Changes to an 88-residue minibinder against a PadR family transcriptional regulator

The target was a PadR family transcriptional regulator; proteins of this family are DNA-binding regulators of gene expression. The sequence used may represent one domain of the protein.

Target sequence: MVKPSQRLLDSVTKNNLWFYILSLLSKKDMYPYEIRDKIKKIFGFEPGNVTAYFVLYRLEKSGYVKSGKTLKKGGPERKYYKITEKGKNELKKGKEILRKTIEKRMI

The site considered here lies mostly on target helices and comprises Lys14, Asn15, Asn49, Val50, Thr51, Tyr53, Phe54, Val55, Tyr57, Arg58 and Lys61, with Gly48 in an adjoining loop. It combines a nonpolar, largely aromatic surface (Val50, Tyr53, Phe54, Val55, Tyr57) with positive charge (Lys14, Arg58, Lys61) and several polar groups.

The binder was an 88-residue minibinder, and the positions discussed below fall on its helices 1, 2 and 3 and on a loop after helix 3.

Starting binder sequence: MSNMEKLKELLEEMKESGPKGVVKIFIRFGKMTDKIADEYGIDGEEIAEILMKILQEYEGDHEKFVEQLEKVVDLVERKVEEKKAEQQ

In silico complex, binder last:
């Protein structure tokens, strides 16, 4: 049985991967491997490879990010992602939700 | 071959792939559910949320994972049949 505190940690980290992805992409365009690496290094949790790809797919389908491709001579295409204006607005909403949740409104 | 039949083939492929192969097939599976949803005017986001929960709860139990995805196939098929009935 997963401890309640671990369930909370999962809820604010890997179950809301979109938030961390949008946060990273708001700073620069990235490839999926860069996103996974930076989430581990900066936020201290390691998203699964498939989970990261699926979240990116959903974000793109919903218009929060868009992808581009880099063509390399003689090599495979590599898909990178960039945040859209819709994505920036959603990130702002997410930050506000977390701020309000932790910082009780004393008014 | 219909997109519904393609979805069922992807499920069988996942059954046969074992734990190492399943992840690549899962992405194709998820994309196919969206394709079916778009085709029939079904809410693809509801299906995607179920798929995300299944994926995030995956602890390496391949049989359980496949069983949960089989239930998604049943759900998609039921919604398709409901939409067909609404059209006529």
């Amino acid at each position: 049985m997963v401890k309640p505190s671990q369930r909370l940690l999962d809820s604010v980290t890997k179950n809301n991967l979109w938030f961390y992805i949008l946060s990273l992409l708001s700073k620069k365009d990235m490839y999926p491997y860069e996103i996974r690496d930076k989430i581990k290094k900066i936020f201290g949790f390691e998203p699964g490879n498939v989970t990261a790809y699926f979240v990116l797919y959903r974000l793109e389908k919903s218009g929060y990010v868009k992808s581009g491709k880099t063509l390399k001579k003689g090599g495979p295409e590599r898909k990178y992602y960039k945040i859209t204006e819709k994505g920036k607005n959603e990130l702002k909403k997410g930050k506000e939700i977390l701020r309000k949740t932790i910082e009780k409104r004393m008014i | 071959m219909s997109n519904m039949e393609k979805l069922k083939e992807l499920l069988e492929e996942m059954k046969e792939s074992g734990p190492k192969g399943v992840v690549k097939i899962f992405i194709r599976f998820g994309k196919m559910t969206d394709k079916i949803a778009d085709e029939y005017g079904i809410d693809g986001e509801e299906i995607a949320e179920i798929l995300m929960k299944i994926l995030q709860e995956y602890e390496g139990d391949h049989e359980k994972f496949v069983e949960q995805l089989e239930k998604v196939v049943d759900l998609v098929e039921r919604k398709v049949e409901e939409k067909k009935a609404e059209q006529q």

Structures and binding outcomes alike were computed, not measured, so whether any of these designs binds in reality is unknown. Each candidate was compared with the template, meaning the best design up to that point. The starting design was the first template, and its position on the target was not predicted with confidence.

Candidate 1. The change was Asp34Leu, on binder helix 2. Predicted binding was reduced, and the starting design remained the template. The change replaced a negatively charged side chain with a nonpolar one. Neither the template nor the candidate was placed reliably on the target, so there were no dependable contacts to compare, and the structures do not explain the result.

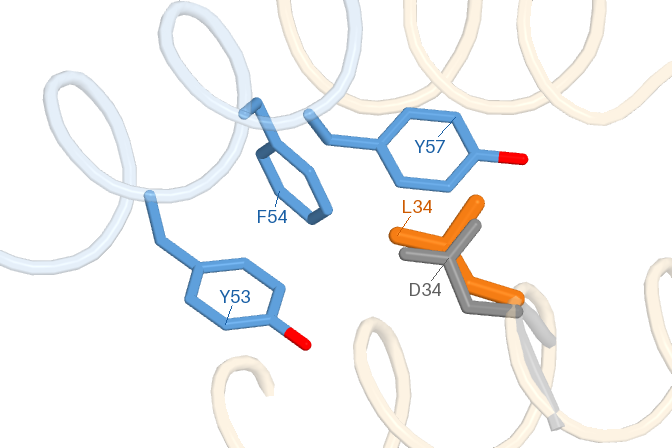
Close-up of Asp34Leu, with the old binder laid onto the new pose: old side chain gray, new one orange, and target residues Tyr53, Phe54 and Tyr57 blue. Throughout, dashed lines are the polar contacts of just the one model drawn; the discussion ignores those that don't recur across predictions.

Candidate 2. Asp38Glu, also on binder helix 2, was the only change. Predicted affinity increased, and the candidate became the template. No reliable contact could be assigned to Asp38, whereas Glu38 was modelled in a salt bridge with Lys61 of the target. Both side chains are negatively charged, but glutamate is longer, which may have helped it to reach the lysine.

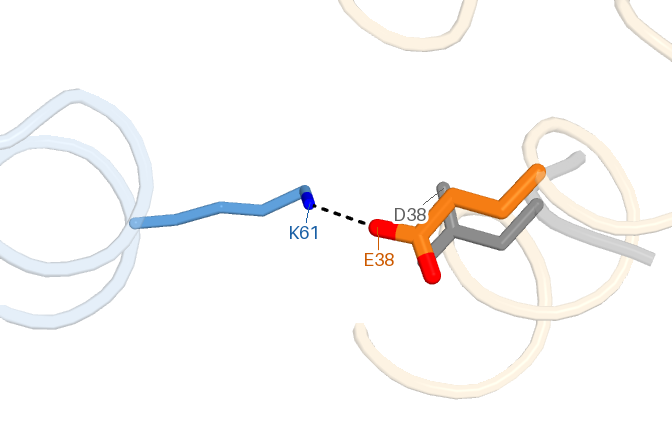
Close-up of Asp38Glu, with target residue Lys61.

Candidate 3. Two changes were made together, Ile27Met on binder helix 2 and Glu49Phe on helix 3. The candidate was a poorer predicted binder, and the template was kept. In the template, Ile27 lay against Tyr53 and Phe54 of the target, while Glu49 had only a marginal contact with Arg58. The candidate had no reliable placement, so its new contacts could not be read. Loss of the negative charge near Arg58 may have contributed, but the pair does not show which change was responsible.

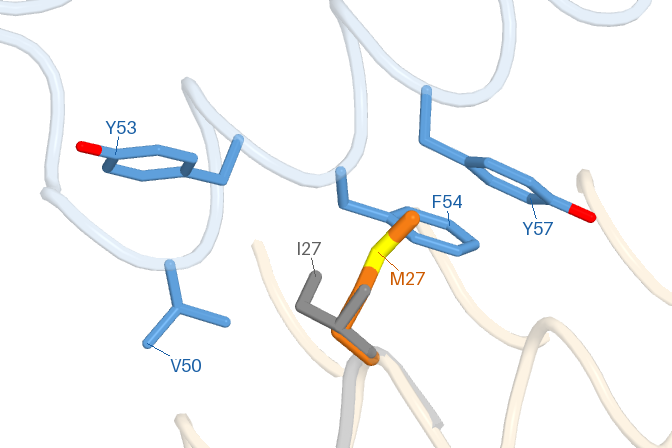
Close-up of Ile27Met, with the variant laid onto the earlier design's pose and target residues Val50, Tyr53, Phe54 and Tyr57.

Candidate 4. Arg28Asp was introduced on binder helix 2. Predicted binding was essentially unchanged, and the template was retained. Neither the original arginine nor the new aspartate made a lasting contact with the target. Even a reversal of charge would be expected to matter little at a position that does not take part in the interface, and the result is consistent with that.

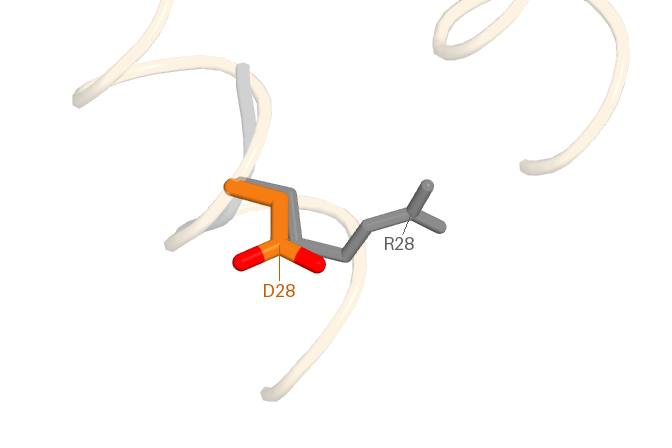
Close-up of Arg28Asp, where no target residue is close enough to be drawn.

Candidate 5. The change was Met52Ala, on binder helix 3. The candidate came out far behind in the prediction, and the template stood. Met52 had rested on Phe54 and Val55 of the target, contributing a long nonpolar side chain to the interface. With alanine, confidence in the binding position was lost. The likely reason is size: alanine is nonpolar too, but offers much less surface to these two residues.

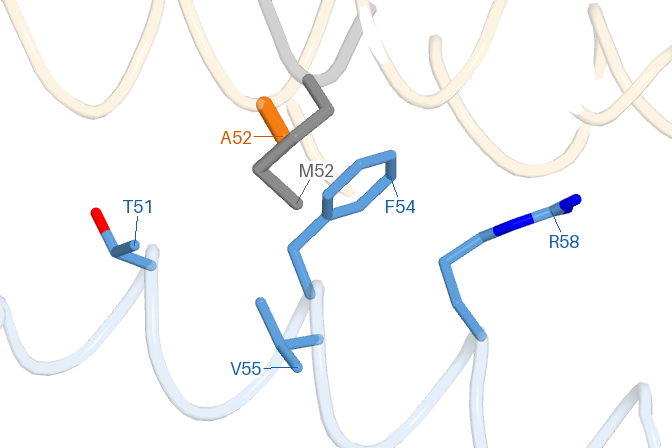
Close-up of Met52Ala, with target residues Thr51, Phe54, Val55 and Arg58.

Candidate 6. This candidate combined Phe26Val on binder helix 2 with Glu45Tyr on helix 3. Predicted affinity decreased sharply, and the template was not replaced. Phe26 had been in contact with Val50 and Phe54 of the target, and Glu45 had formed a salt bridge with Arg58. No dependable pose remained after the changes. Valine is smaller than phenylalanine and tyrosine lacks glutamate's charge, so either change could have been harmful; their effects were not separated.

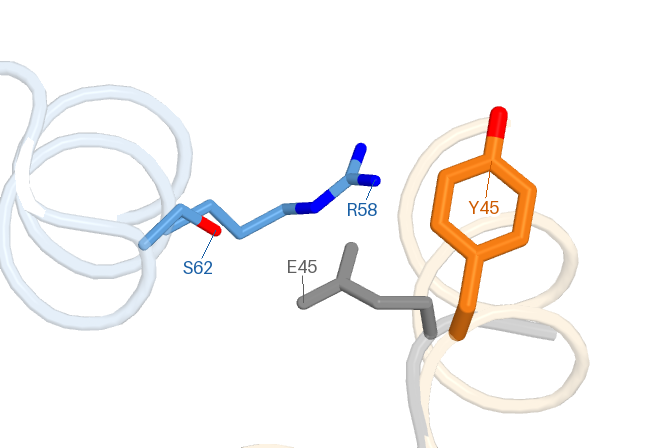
Close-up of Glu45Tyr, with the variant laid onto the earlier design's pose and target residues Arg58 and Ser62.

Candidate 7. Met52Val and Gln56Tyr were made together, both on binder helix 3. Predicted binding was reduced, and the template was carried on. The binder settled in a different pose. Residue 52 moved from Phe54 and Val55 of the target to Tyr53 and Tyr57, and residue 56 exchanged Asn15 for Tyr57. The shorter valine may have held the original position less well, although the bulkier, aromatic Tyr56 could equally have caused the shift.

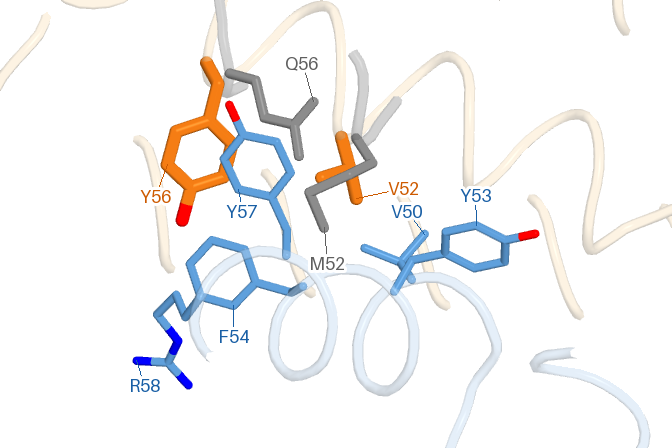
Close-up of Met52Val and Gln56Tyr, with the old binder laid onto the new pose and target residues Val50, Tyr53, Phe54, Tyr57 and Arg58.

Candidate 8. Glu38Gln altered the residue on binder helix 2 that had been introduced in candidate 2. The result was a much poorer predicted binder, and Glu38 stayed in the template. Its salt bridge with Lys61 of the target could no longer be modelled, and the pose became unreliable. Glutamine is close to glutamate in size but carries no charge, which suggests that the negative charge itself was important.

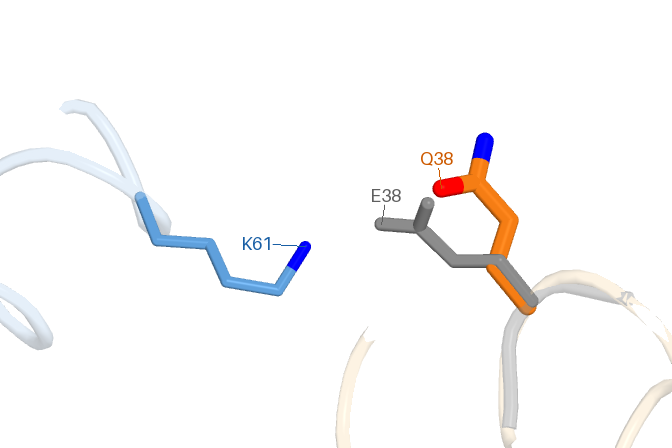
Close-up of Glu38Gln, with the variant laid onto the earlier design's pose and target residue Lys61.

Candidate 9. Phe26His on binder helix 2 and Met52His on helix 3 were introduced as a pair. The candidate fell well behind the template in the prediction and was not adopted. Phe26 had covered Val50 and Phe54 of the target, and Met52 had covered Phe54 and Val55. With both positions changed to histidine, the binder had no trustworthy placement. Histidine is more polar than either original residue and probably suits this nonpolar surface less well, but the two effects cannot be told apart.

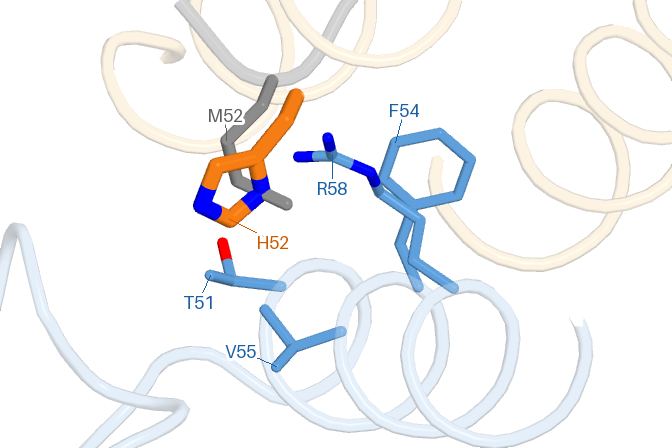
Close-up of Met52His, with the variant laid onto the earlier design's pose and target residues Thr51, Phe54, Val55 and Arg58.

Candidate 10. In this candidate, Glu38Tyr was the sole change, on binder helix 2. Predicted affinity decreased, and the template again kept Glu38. The salt bridge with Lys61 of the target disappeared, Tyr38 found no stable partner of its own, and the binder adopted another pose. Tyrosine is normally uncharged and so cannot replace glutamate in a salt bridge, which may account for the loss.

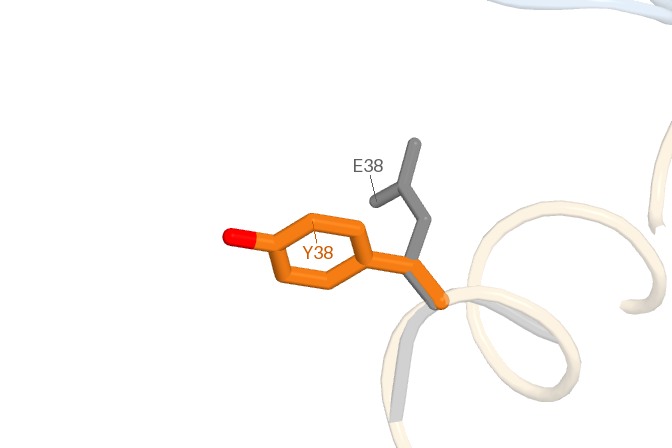
Close-up of Glu38Tyr, with the old binder laid onto the new pose and no target residue close enough to be drawn.

Candidate 11. Glu49Lys was made on binder helix 3. This was a poorer predicted binder than the template, which was left as it was. Glu49 had touched Arg58 of the target only lightly; Lys49 had a similarly slight contact with Tyr53, in a changed pose. A positive charge in place of a negative one would be less welcome near Arg58, although the original contact was too weak for this to be a firm explanation.

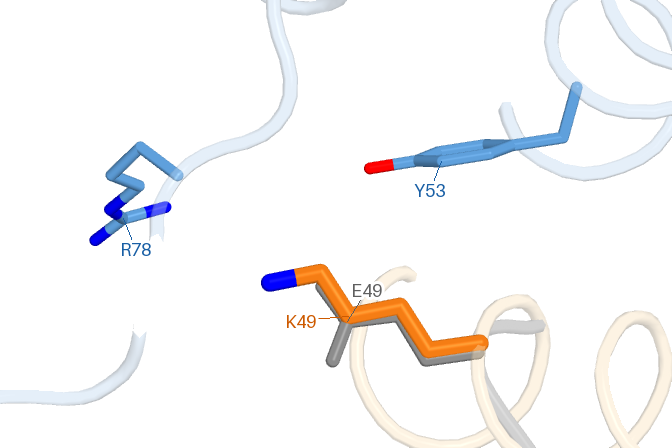
Close-up of Glu49Lys, with the old binder laid onto the new pose and target residues Tyr53 and Arg78.

Candidate 12. The change was Glu57Lys, near the end of binder helix 3. Predicted binding was greatly improved, and Lys57 entered the template. Neither glutamate nor lysine at this position had a steady contact with the target. New contacts appeared elsewhere instead: Val23 of the binder met Asn49 and Tyr53, and Glu59 met Gly48. These accompanied the improvement, but the contacts do not show how residue 57 brought them about.

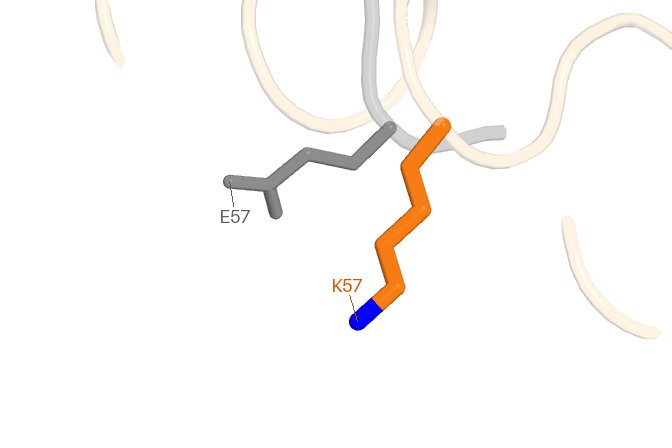
Close-up of Glu57Lys, where no target residue is close enough to be drawn.

Candidate 13. Leu55Thr on binder helix 3 was combined with Glu59Trp in the following loop. Predicted affinity dropped markedly, and neither change was kept. Leu55 had packed against Val50 and Phe54 of the target; Thr55 kept only Val50 and gained a hydrogen bond to Thr51. Glu59 had contacted Gly48 and Val50, with hydrogen bonds to Thr51 and to the backbone of Asn49, Val50 and Thr51, whereas Trp59 retained only the contact with Val50. Binder Gln56 gained a hydrogen bond to the backbone of Lys14. The lost hydrogen bonds of Glu59 probably mattered, but the share of each change is unknown.

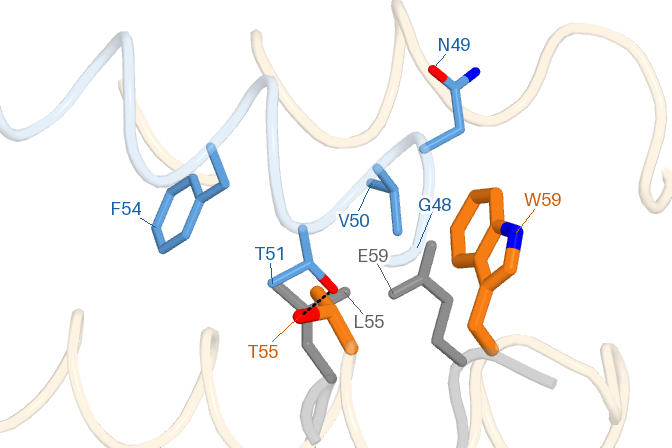
Close-up of Glu59Trp and Leu55Thr, with target residues Gly48, Asn49, Val50, Thr51 and Phe54.

Candidate 14. Lys31Ser was introduced on binder helix 2. The candidate was a far poorer predicted binder, and Lys31 remained in the template. The lysine had lain along Tyr57 of the target. Serine had no lasting contact, and the pose shifted. Serine is much shorter than lysine, so it may simply have been unable to cover the tyrosine.

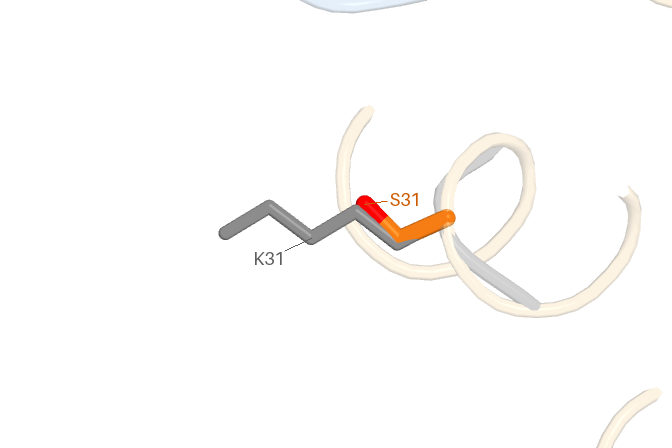
Close-up of Lys31Ser, with the old binder laid onto the new pose and no target residue close enough to be drawn.

Candidate 15. Glu13Leu on binder helix 1 and Gly30Ala on helix 2 were made together. The candidate came out ahead in the prediction, and both changes passed into the template. Residue 13 had no steady contact with the target before or after. Gly30 had made faint contacts with Phe54 and Tyr57, while Ala30 sat more firmly against Phe54. The added methyl group may have helped by supplying nonpolar surface, but a contribution from Leu13 cannot be excluded.

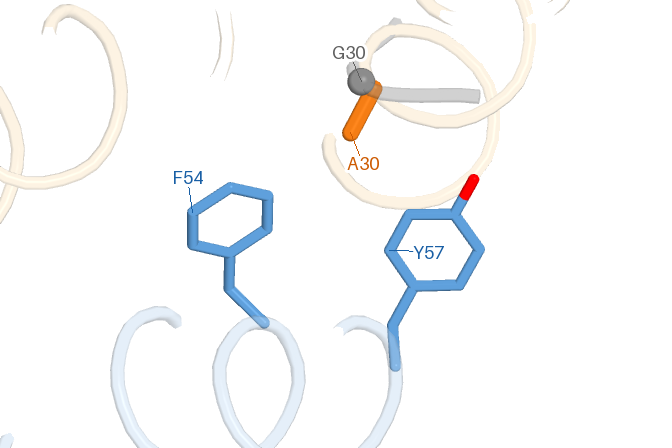
Close-up of Gly30Ala, with target residues Phe54 and Tyr57.

Candidate 16. Glu59Leu was made in the loop after binder helix 3. Predicted binding was strongly reduced, and Glu59 was retained. In the template this glutamate touched Gly48 and Val50 of the target and hydrogen-bonded to Thr51 and to the backbone of Asn49, Val50 and Thr51. With leucine, the binding position was no longer predicted reliably. A nonpolar side chain cannot form such hydrogen bonds, which is the probable reason for the loss.

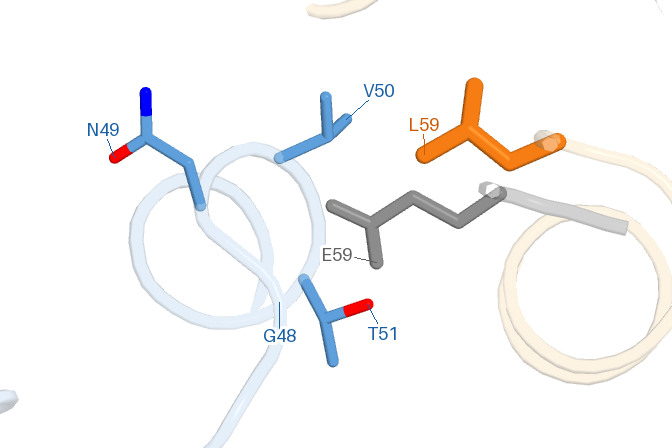
Close-up of Glu59Leu, with target residues Gly48, Asn49, Val50 and Thr51.

Candidate 17. The same loop position was altered by Glu59Ser. Here too the candidate ranked far behind the template in predicted binding, and the change was dropped. Ser59 kept no steady contact with the target, and the contacts of binder Val23 with Asn49 and Tyr53 were lost as well. Serine is polar, but it is shorter than glutamate and uncharged, so it probably could not take over the same hydrogen bonds.

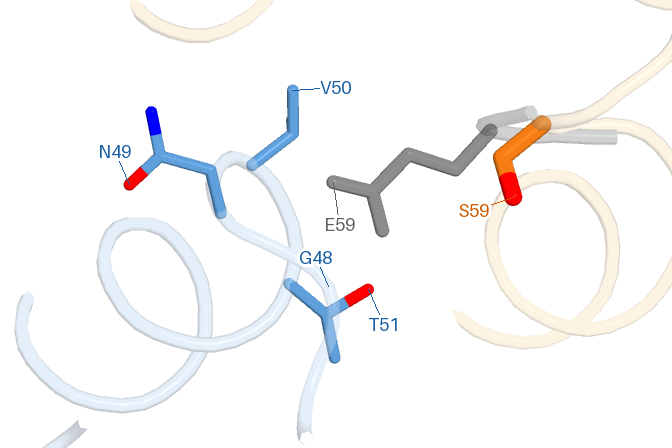
Close-up of Glu59Ser, with target residues Gly48, Asn49, Val50 and Thr51.

Candidate 18. Met52Leu was made on binder helix 3. Predicted affinity was about the same, and the template was not changed. Met52 had packed against Phe54 and Val55 of the target; Leu52 kept Phe54 but not Val55. Leucine is also a sizeable nonpolar residue, which may explain why the substitution was tolerated.

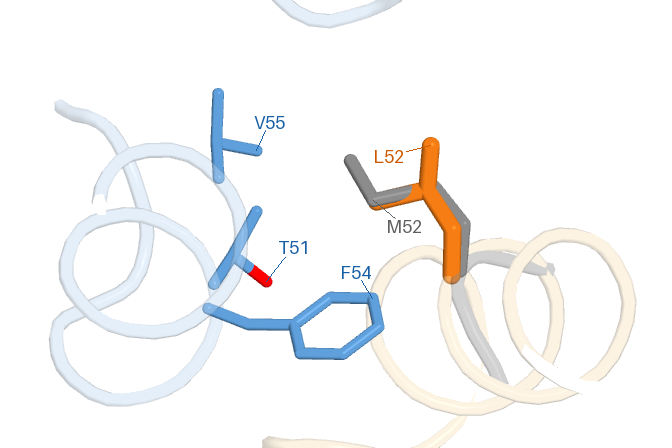
Close-up of Met52Leu, with target residues Thr51, Phe54 and Val55.

The best design overall was therefore the template established by candidate 15. It differed from the starting design by Asp38Glu, Glu57Lys, Glu13Leu and Gly30Ala, was a far better predicted binder, and had a confidently predicted interface.

Final binder sequence: MSNMEKLKELLELMKESGPKGVVKIFIRFAKMTDKIAEEYGIDGEEIAEILMKILQKYEGDHEKFVEQLEKVVDLVERKVEEKKAEQQ

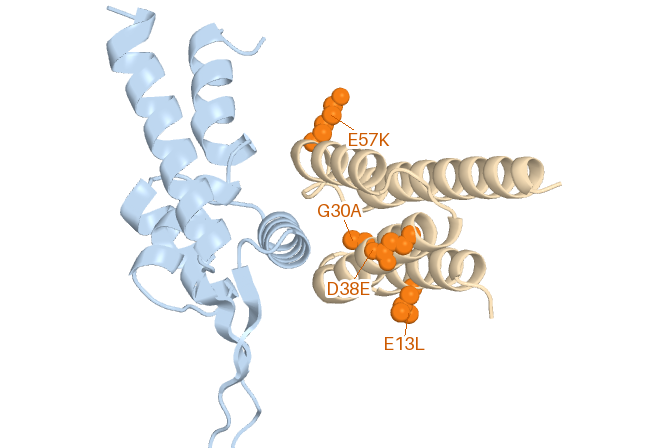
The whole final complex, with the target in pale blue, the binder in pale orange, and the side chains that differ from the start as orange spheres.

For this target, the predictions favored a binder that covered the nonpolar surface around Phe54 and placed negative charge beside its basic residues. In the final model, Val23, Phe26, Ile27, Ala30, Leu51, Met52 and Leu55 of the binder lined the surface formed by Val50, Tyr53, Phe54 and Val55. Position 52 was the best tested of these: methionine and leucine performed alike, alanine was far worse, and valine and histidine also fared worse, though only alongside other changes. A large, flexible nonpolar side chain is thus favored there. The evidence for keeping Phe26, Ile27 and Leu55 is weaker, because each was altered only in a pair, and Val23 and Leu51 were never varied.

At position 38, the predictions favored glutamate, which pairs with Lys61; aspartate, glutamine and tyrosine all ranked lower. Glu45 paired with Arg58 in the final model, but was tested only in combination. Retaining glutamate at position 49 is also favored, despite its weak contact. Position 59 called for glutamate, which hydrogen-bonded around Asn49, Val50 and Thr51; leucine and serine were each far worse. Lys31, lying along Tyr57, was preferred to serine.

What the predictions advise against is shortening the side chains at positions 31 and 52, or removing the negative charge at positions 38 and 59. Position 28 appeared tolerant, since reversing its charge made no difference. Lys57 was strongly favored over glutamate for reasons the contacts do not reveal, and the benefit of Leu13 and Ala30 can be claimed only for the two together.